# Mutating a nanobody against the assembly protein PET191

The target was the N-terminal region of the cytochrome c oxidase assembly protein PET191 from Cyclophyllidea, an order of tapeworms.

Target sequence: MFDSKYRGICEDQKVELLLCLLKSDCCQKLRKIPRDCLKEENFPRECTIARHNFDRCRAEIVSTPCTLFP

The binder was a 118-residue nanobody, numbered sequentially along its chain rather than by an antibody scheme.

Starting design: QVKLEESGGGLVQAGGSLRLSCAASGRQPGILLRGWFRQTPGKERELVAAISWKSPRTHYADSVKGRFTISRDNAKSTVYLQMNSLKPEDTAVYYCAAVEEEGWGLYWGPGTQVTVSS

Backbone model:
Amino acid sequence: MFDSKYRGICEDQKVELLLCLLKSDCCQKLRKIPRDCLKEENFPRECTIARHNFDRCRAEIVSTPCTLFP
Amino acid sequence: QVKLEESGGGLVQAGGSLRLSCAASGRQPGILLRGWFRQTPGKERELVAAISWKSPRTHYADSVKGRFTISRDNAKSTVYLQMNSLKPEDTAVYYCAAVEEEGWGLYWGPGTQVTVSS
Repeated sequence: MFDSKYRGICEDQKVELLLCLLKSDCCQKLRKIPRDCLKEENFPRECTIARHNFDRCRAEIVSTPCTLFP
Repeated sequence: QVKLEESGGGLVQAGGSLRLSCAASGRQPGILLRGWFRQTPGKERELVAAISWKSPRTHYADSVKGRFTISRDNAKSTVYLQMNSLKPEDTAVYYCAAVEEEGWGLYWGPGTQVTVSS
């Protein structure tokens, strides 16, 4: 489950990961929804790079505090 | 709850064109992606095309690149699939889908039949 405080950020990385999941056997053959395919036991190995890119983007956004400019 | 409904399916000769529409009603805020899948009898449902709801980013299956175009009209909560140069292997039930940004829940329409005759 994605945290609502990250809504609207890392859109390109979210979409890339989501597309990878939708094309994977998890969604197409096992008929799971993308949320369920994020679970460790279901996660498609081919989507590891896309997941890493999304996680990196989230970490960079969180580590760049808005408080530097108020 | 979002409710999806496809239209525009039908019978068309090979080489012809067809335009599918998918309107959303009861729309929920925070849709991340809309797309089209298709399924032939005895086969798995496959992704055909997808469009980001907030940017111009699109995706197409290799089998339809150059022939199909996905587009959207956010004011009407509608996505379109323009299908040109249709082939008999494009025959399938076409389903539109929406993915919510929060939680990545997935909604489907009931499907519309597209039949391409030789």

The site was largely helical. Target L18, L19, L21 and L22 formed a hydrophobic stripe, adjoined by I33, P34 and L38 and bordered by charged residues such as R7, E11, K14, E16 and R35. All structures and binding outcomes here were computational estimates, and none was measured. Each mutant was compared with the baseline, the best design up to that point.

## 1. E102T

E102T left predicted affinity about the same. In CDR3, E102 had formed a salt bridge with target R7, whereas threonine only grazed target F2 and R7. The ion pair therefore appeared dispensable. The starting design remained the baseline.

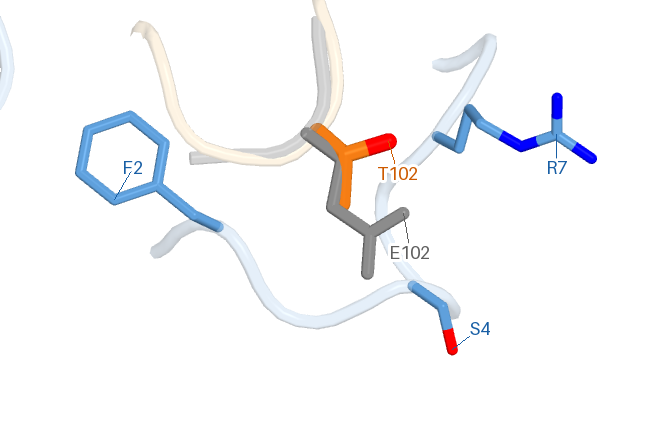
E102T beside target F2, S4 and R7, with the old side chain in gray, the new one in orange and target residues in blue. Only one of the repeated predictions is pictured each time, with dashes for its possible hydrogen bonds; the text follows the consensus of the predictions, so the two can differ.

## 2. E102G

Predicted binding also held level with E102G. Glycine gave up the bridge to target R7 and made no lasting contact of its own, suggesting that this side chain contributed little. The mutation was not kept.

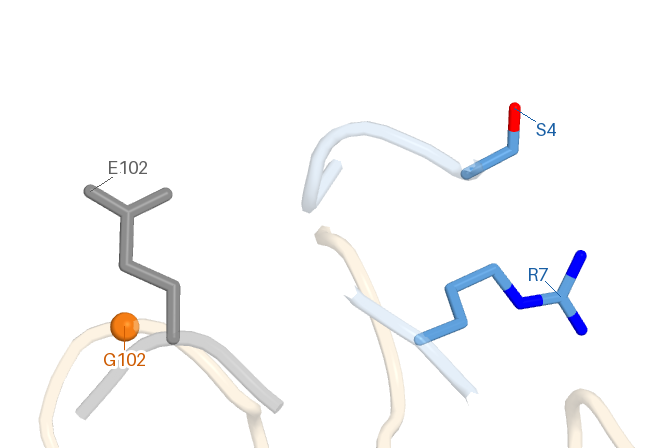
E102G near target S4 and R7.

## 3. L33P

L33P was predicted to impair binding. L33, in CDR1, had rested against target L18, but the mutant could not be placed reliably on the target. Proline shortens the hydrophobic side chain and constrains the backbone, and either change may have disturbed the fit. The baseline stood.

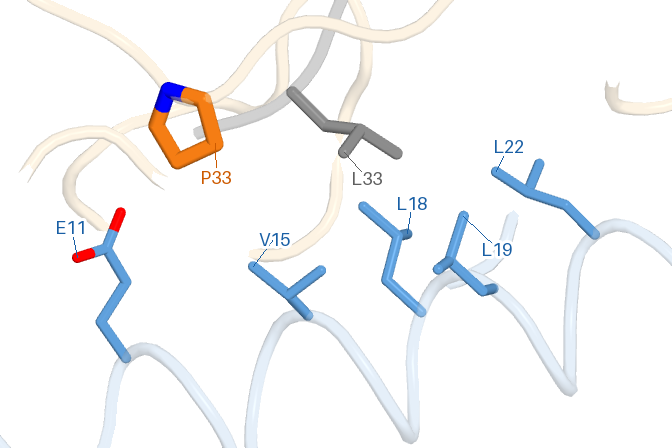
L33P with target E11, V15, L18, L19 and L22.

## 4. V99I/W104N

In silico, V99I/W104N performed about as well as the baseline. In CDR3, isoleucine extended the contact of V99 from target L18 to L22 as well. Asparagine traded the broad footprint of W104, which included target F2, L18, L21, P34 and L38, for a hydrogen bond to target R35. Binder G103 also gained a backbone hydrogen bond with R35. Gains may have offset losses, but the two effects could not be separated. Neither mutation was kept.

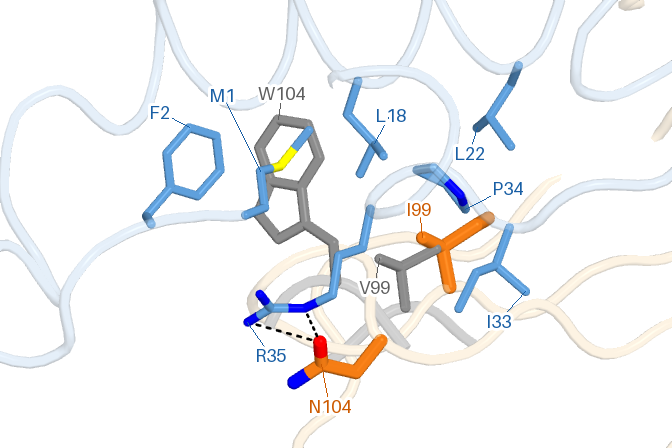
V99I/W104N with target F2, L18, L22, I33, P34 and R35.

## 5. E102D

E102D made no clear difference to predicted binding. The shorter aspartate preserved the salt bridge with target R7. Keeping or removing that bridge had given similar results, and the baseline retained glutamate.

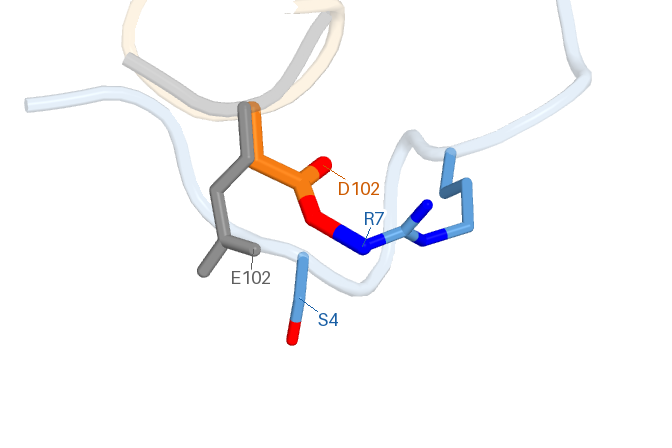
E102D beside target S4 and R7.

## 6. A50W

The modelled complex was about as stable with A50W as without it. In CDR2, alanine had scarcely reached target L19, while tryptophan lay against both L19 and L22. The contacts did not explain why this added hydrophobic coverage brought no benefit, and it was not carried forward.

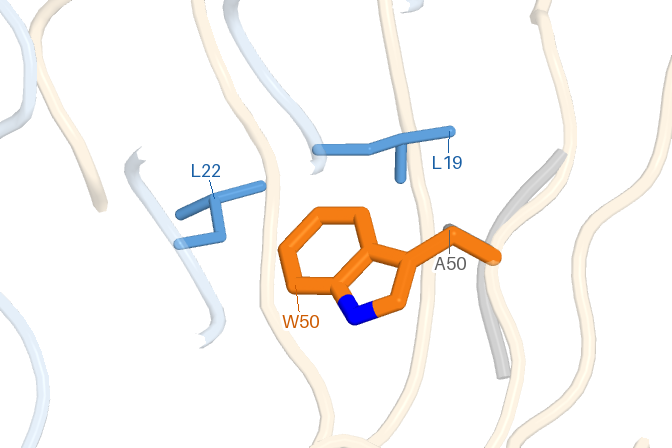
A50W with target L19 and L22.

## 7. W53R

W53R was predicted to improve binding. The CDR2 tryptophan had made no persistent contact, whereas arginine formed a salt bridge with target E11. Binder L32 and K54 also settled against E11, and S52 against target V15, although binder R57 lost its hold on V15. A long, positive side chain probably suited this acidic border. This mutant became the baseline.

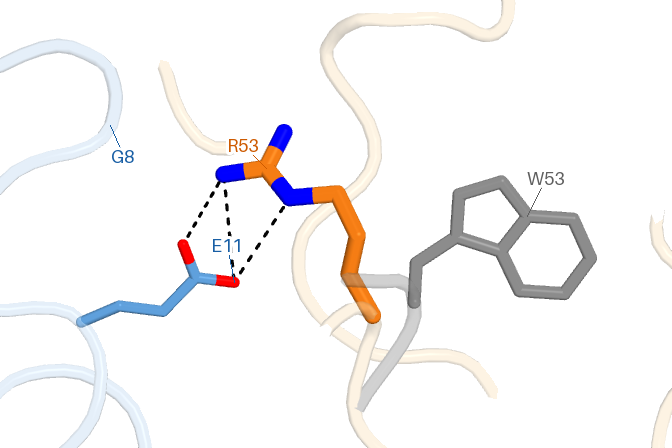
W53R near target G8 and E11.

## 8. P29F

P29F had little effect on predicted affinity. Neither proline nor phenylalanine at this CDR1 position engaged the target consistently, so the ring added no evident interaction. Proline stayed.

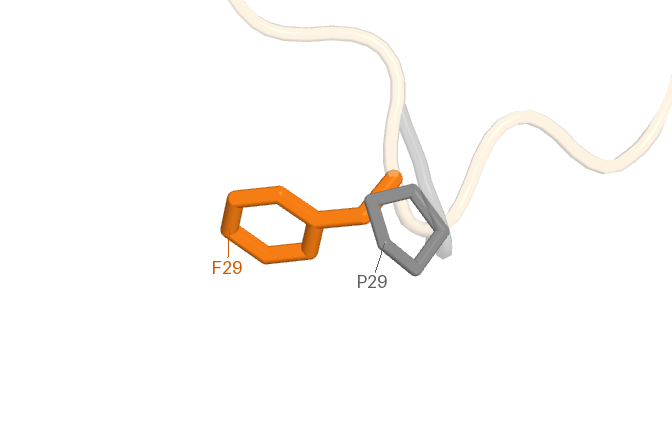
P29F, with no target residue close enough to be drawn.

## 9. L32V

With L32V, computed binding was essentially unchanged. In CDR1, leucine had touched target E11, K14, V15 and L18, while the smaller valine kept only L18. Binder R53 lost its bridge to E11 and S52 left V15, but binder W104 reached target F54 and L106 reached target L22. These shifts may have balanced out, and the baseline was unchanged.

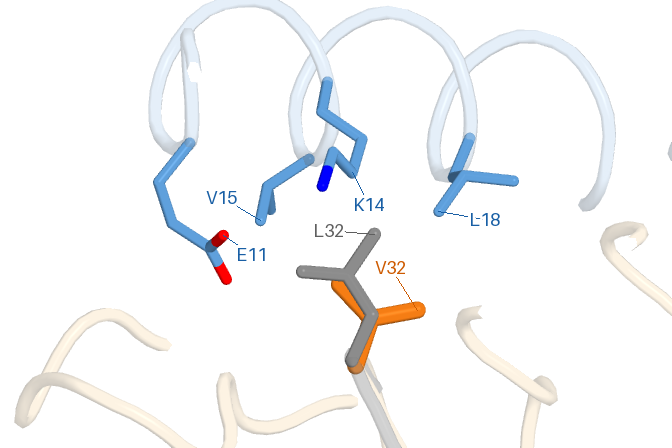
L32V with target E11, K14, V15 and L18.

## 10. L33Y/H59N

L33Y/H59N was predicted to destabilize the complex severely. Binder L33 had lain against target L18 and L19, and H59, in CDR2, against target L19 and K23. No dependable binding arrangement emerged for the mutant. Tyrosine may have crowded the leucine stripe, or the smaller asparagine may have left it poorly covered, but neither was tested alone. Both were discarded.

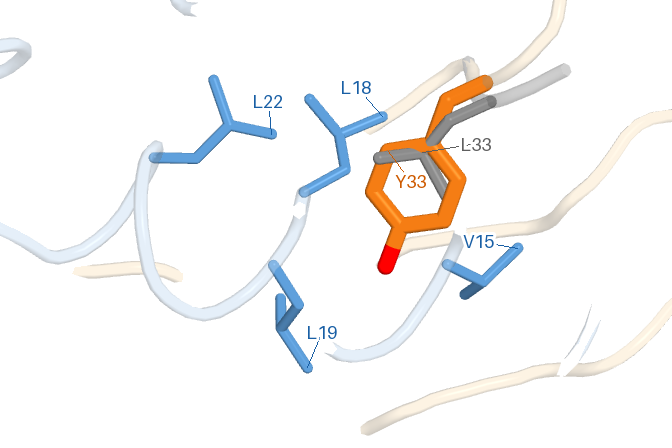
L33Y, from the L33Y/H59N mutant, with target V15, L18, L19 and L22.

## 11. R53G

Predicted affinity was lower with R53G. Glycine only brushed target E11, where arginine had made a salt bridge, and the contacts of binder L32 with E11 and S52 with target V15 disappeared. A new bridge from binder R57 to target D12 was apparently not enough to compensate. With both tryptophan and glycine faring worse, arginine's charge and reach seemed useful, and R53 stayed.

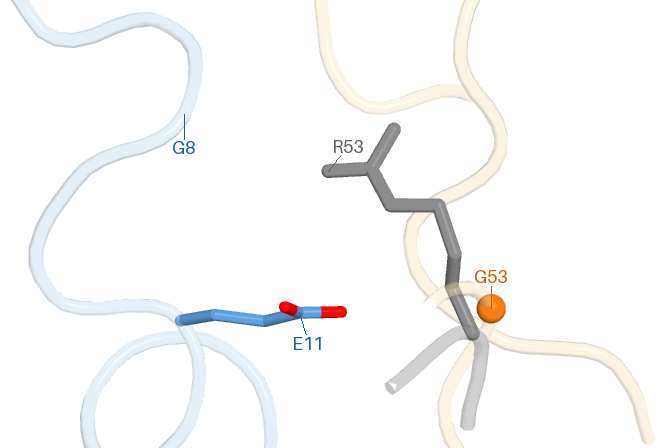
R53G near target G8 and E11.

## 12. K54R

K54R underperformed the baseline in silico. Arginine kept the packing and salt bridge that this CDR2 lysine had made with target E11. However, neighboring R53 lost its own bridge, and binder S52 exchanged contact with target V15 for a hydrogen bond to E11. Adjacent arginines may have competed for one carboxylate, though L32V had lost the R53 bridge without a penalty. Lysine was retained.

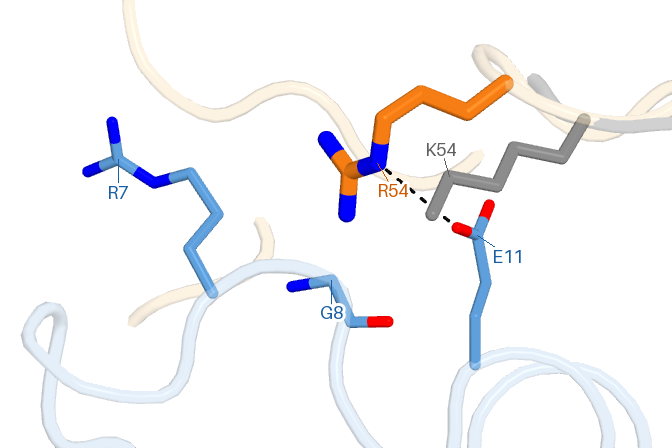
K54R with target R7, G8 and E11.

## 13. L32V/G103D

L32V/G103D was predicted to boost binding. In CDR3, aspartate kept the glycine's backbone hydrogen bond to target R35 and added a salt bridge with it. Valine touched only target E11, giving up K14, V15 and L18, while binder W104 and L106 again reached target F54 and L22, respectively. Since L32V alone had been neutral, the new charge pair was a plausible source of the gain, although G103D might have depended on valine. Both mutations entered the baseline.

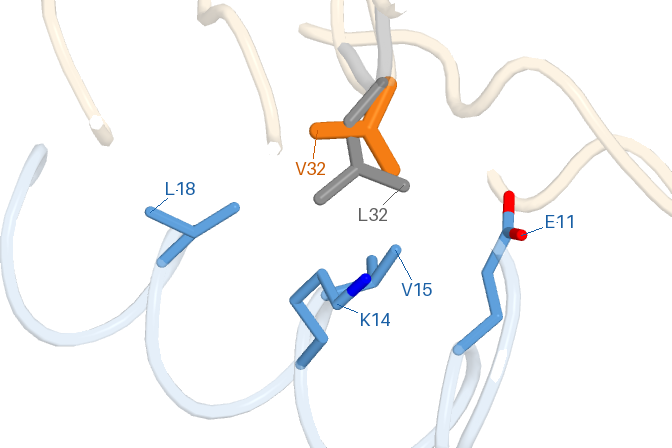
L32V, from the L32V/G103D mutant, with target E11, K14, V15 and L18.

## 14. L106M

Predicted affinity was higher with L106M. This CDR3 leucine had contacted target L22 and I33, and methionine held both while extending to P34. Binder V32 regained target L18 and D103 pressed against target R35, although V99 lost target L22. The flexible, unbranched side chain may have fitted this nonpolar patch more closely. The mutant became the baseline.

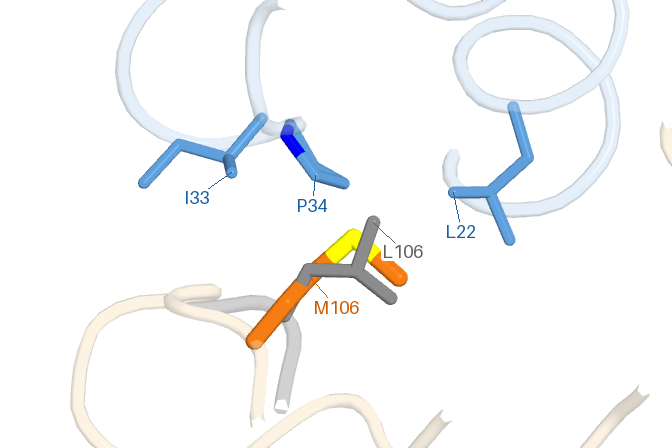
L106M with target L22, I33 and P34.

## 15. P29F/W104F

P29F/W104F neither raised nor lowered predicted affinity appreciably. F29 touched target R7, where proline had made no steady interaction. F104 lost the tryptophan's contacts with target F2, L21 and R35, apart from the backbone hydrogen bond to R35, but still met K14, L17, L18, P34, L38 and F54. The smaller ring seemed to cover enough of the pocket. The pair was not adopted.

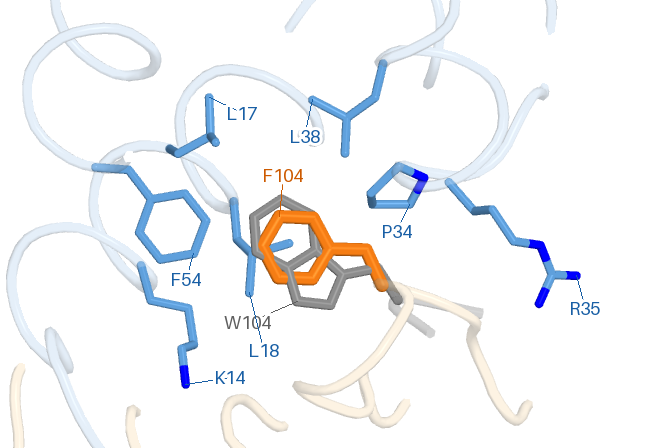
W104F, from the P29F/W104F mutant, with target K14, L17, L18, P34, R35, L38 and F54.

## 16. W104F

On its own, W104F matched the baseline in silico. Phenylalanine kept target K14, L18, P34, L38 and F54, along with the backbone bond to R35. It gained target Y6 while leaving F2, L17 and L21. The full tryptophan footprint thus appeared unnecessary, but with no gain from replacing it, W104 stayed.

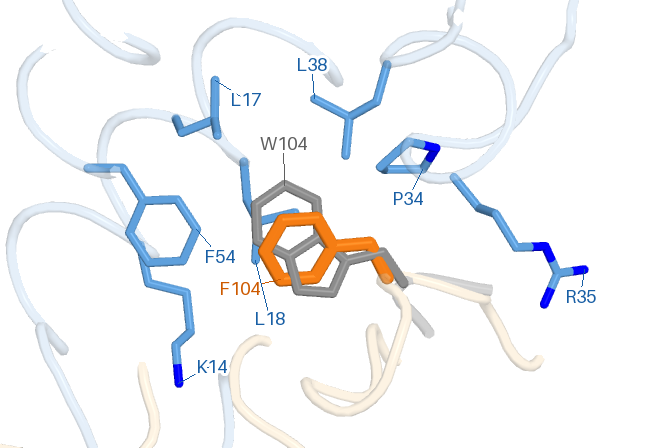
W104F with target K14, L17, L18, P34, R35, L38 and F54.

## 17. P29F

Applied alone to the current baseline, P29F again left computed binding about level. This time the ring lay against target R7, which proline had not engaged. As at binder position 102, contact with R7 seemed to count for little, and the mutation was set aside.

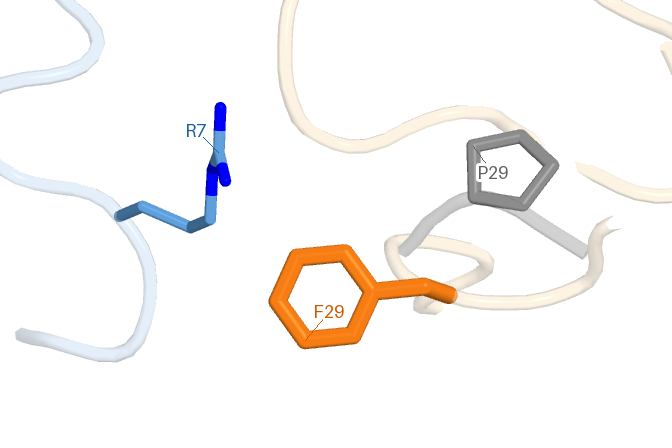
P29F beside target R7.

## 18. R57I

R57I was predicted to be roughly neutral for binding. The CDR2 arginine had leaned on target E16 and formed a salt bridge with it, whereas isoleucine contacted target D12 and V15. Binder K54 gained a bridge to target E11, and E101 lost its hydrogen bond to the backbone of target G8. The new interactions may simply have replaced the old, and R57 was retained.

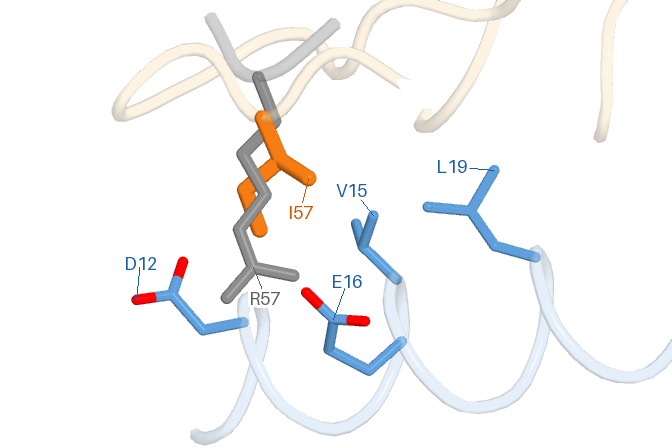
R57I with target D12, V15, E16 and L19.

## The resulting design

The best design was mutant 14, carrying L32V/W53R/G103D/L106M. It far outperformed the starting design in silico, and its interface was modelled with confidence.

Final design: QVKLEESGGGLVQAGGSLRLSCAASGRQPGIVLRGWFRQTPGKERELVAAISRKSPRTHYADSVKGRFTISRDNAKSTVYLQMNSLKPEDTAVYYCAAVEEEDWGMYWGPGTQVTVSS

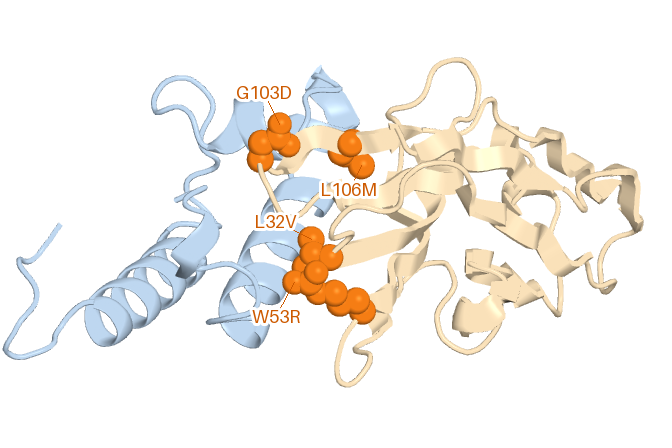
The whole final complex, with the target in pale blue, the binder in pale orange and the side chains that differ from the start as orange spheres.

## What the predictions favor

The predictions favored hydrophobic cover over target L18, L19 and L22, supplied by binder V32, L33, V99, H59 and framework F37 and L47. Methionine was preferred to leucine at binder 106, spanning target L22, I33 and P34. Either tryptophan or phenylalanine served at binder 104, and even asparagine was tolerated alongside V99I.

Around this core, the models favored complementary charge at particular places: binder R53 beside K54 facing target E11, and D103, introduced with V32, facing target R35. Binder positions 29 and 102 near target R7, and 57 near target E16, accepted the substitutions tried without benefit, as did position 50. The changes to avoid were proline at 33, the L33Y/H59N pair, glycine or a return to tryptophan at 53, and arginine at 54 next to R53.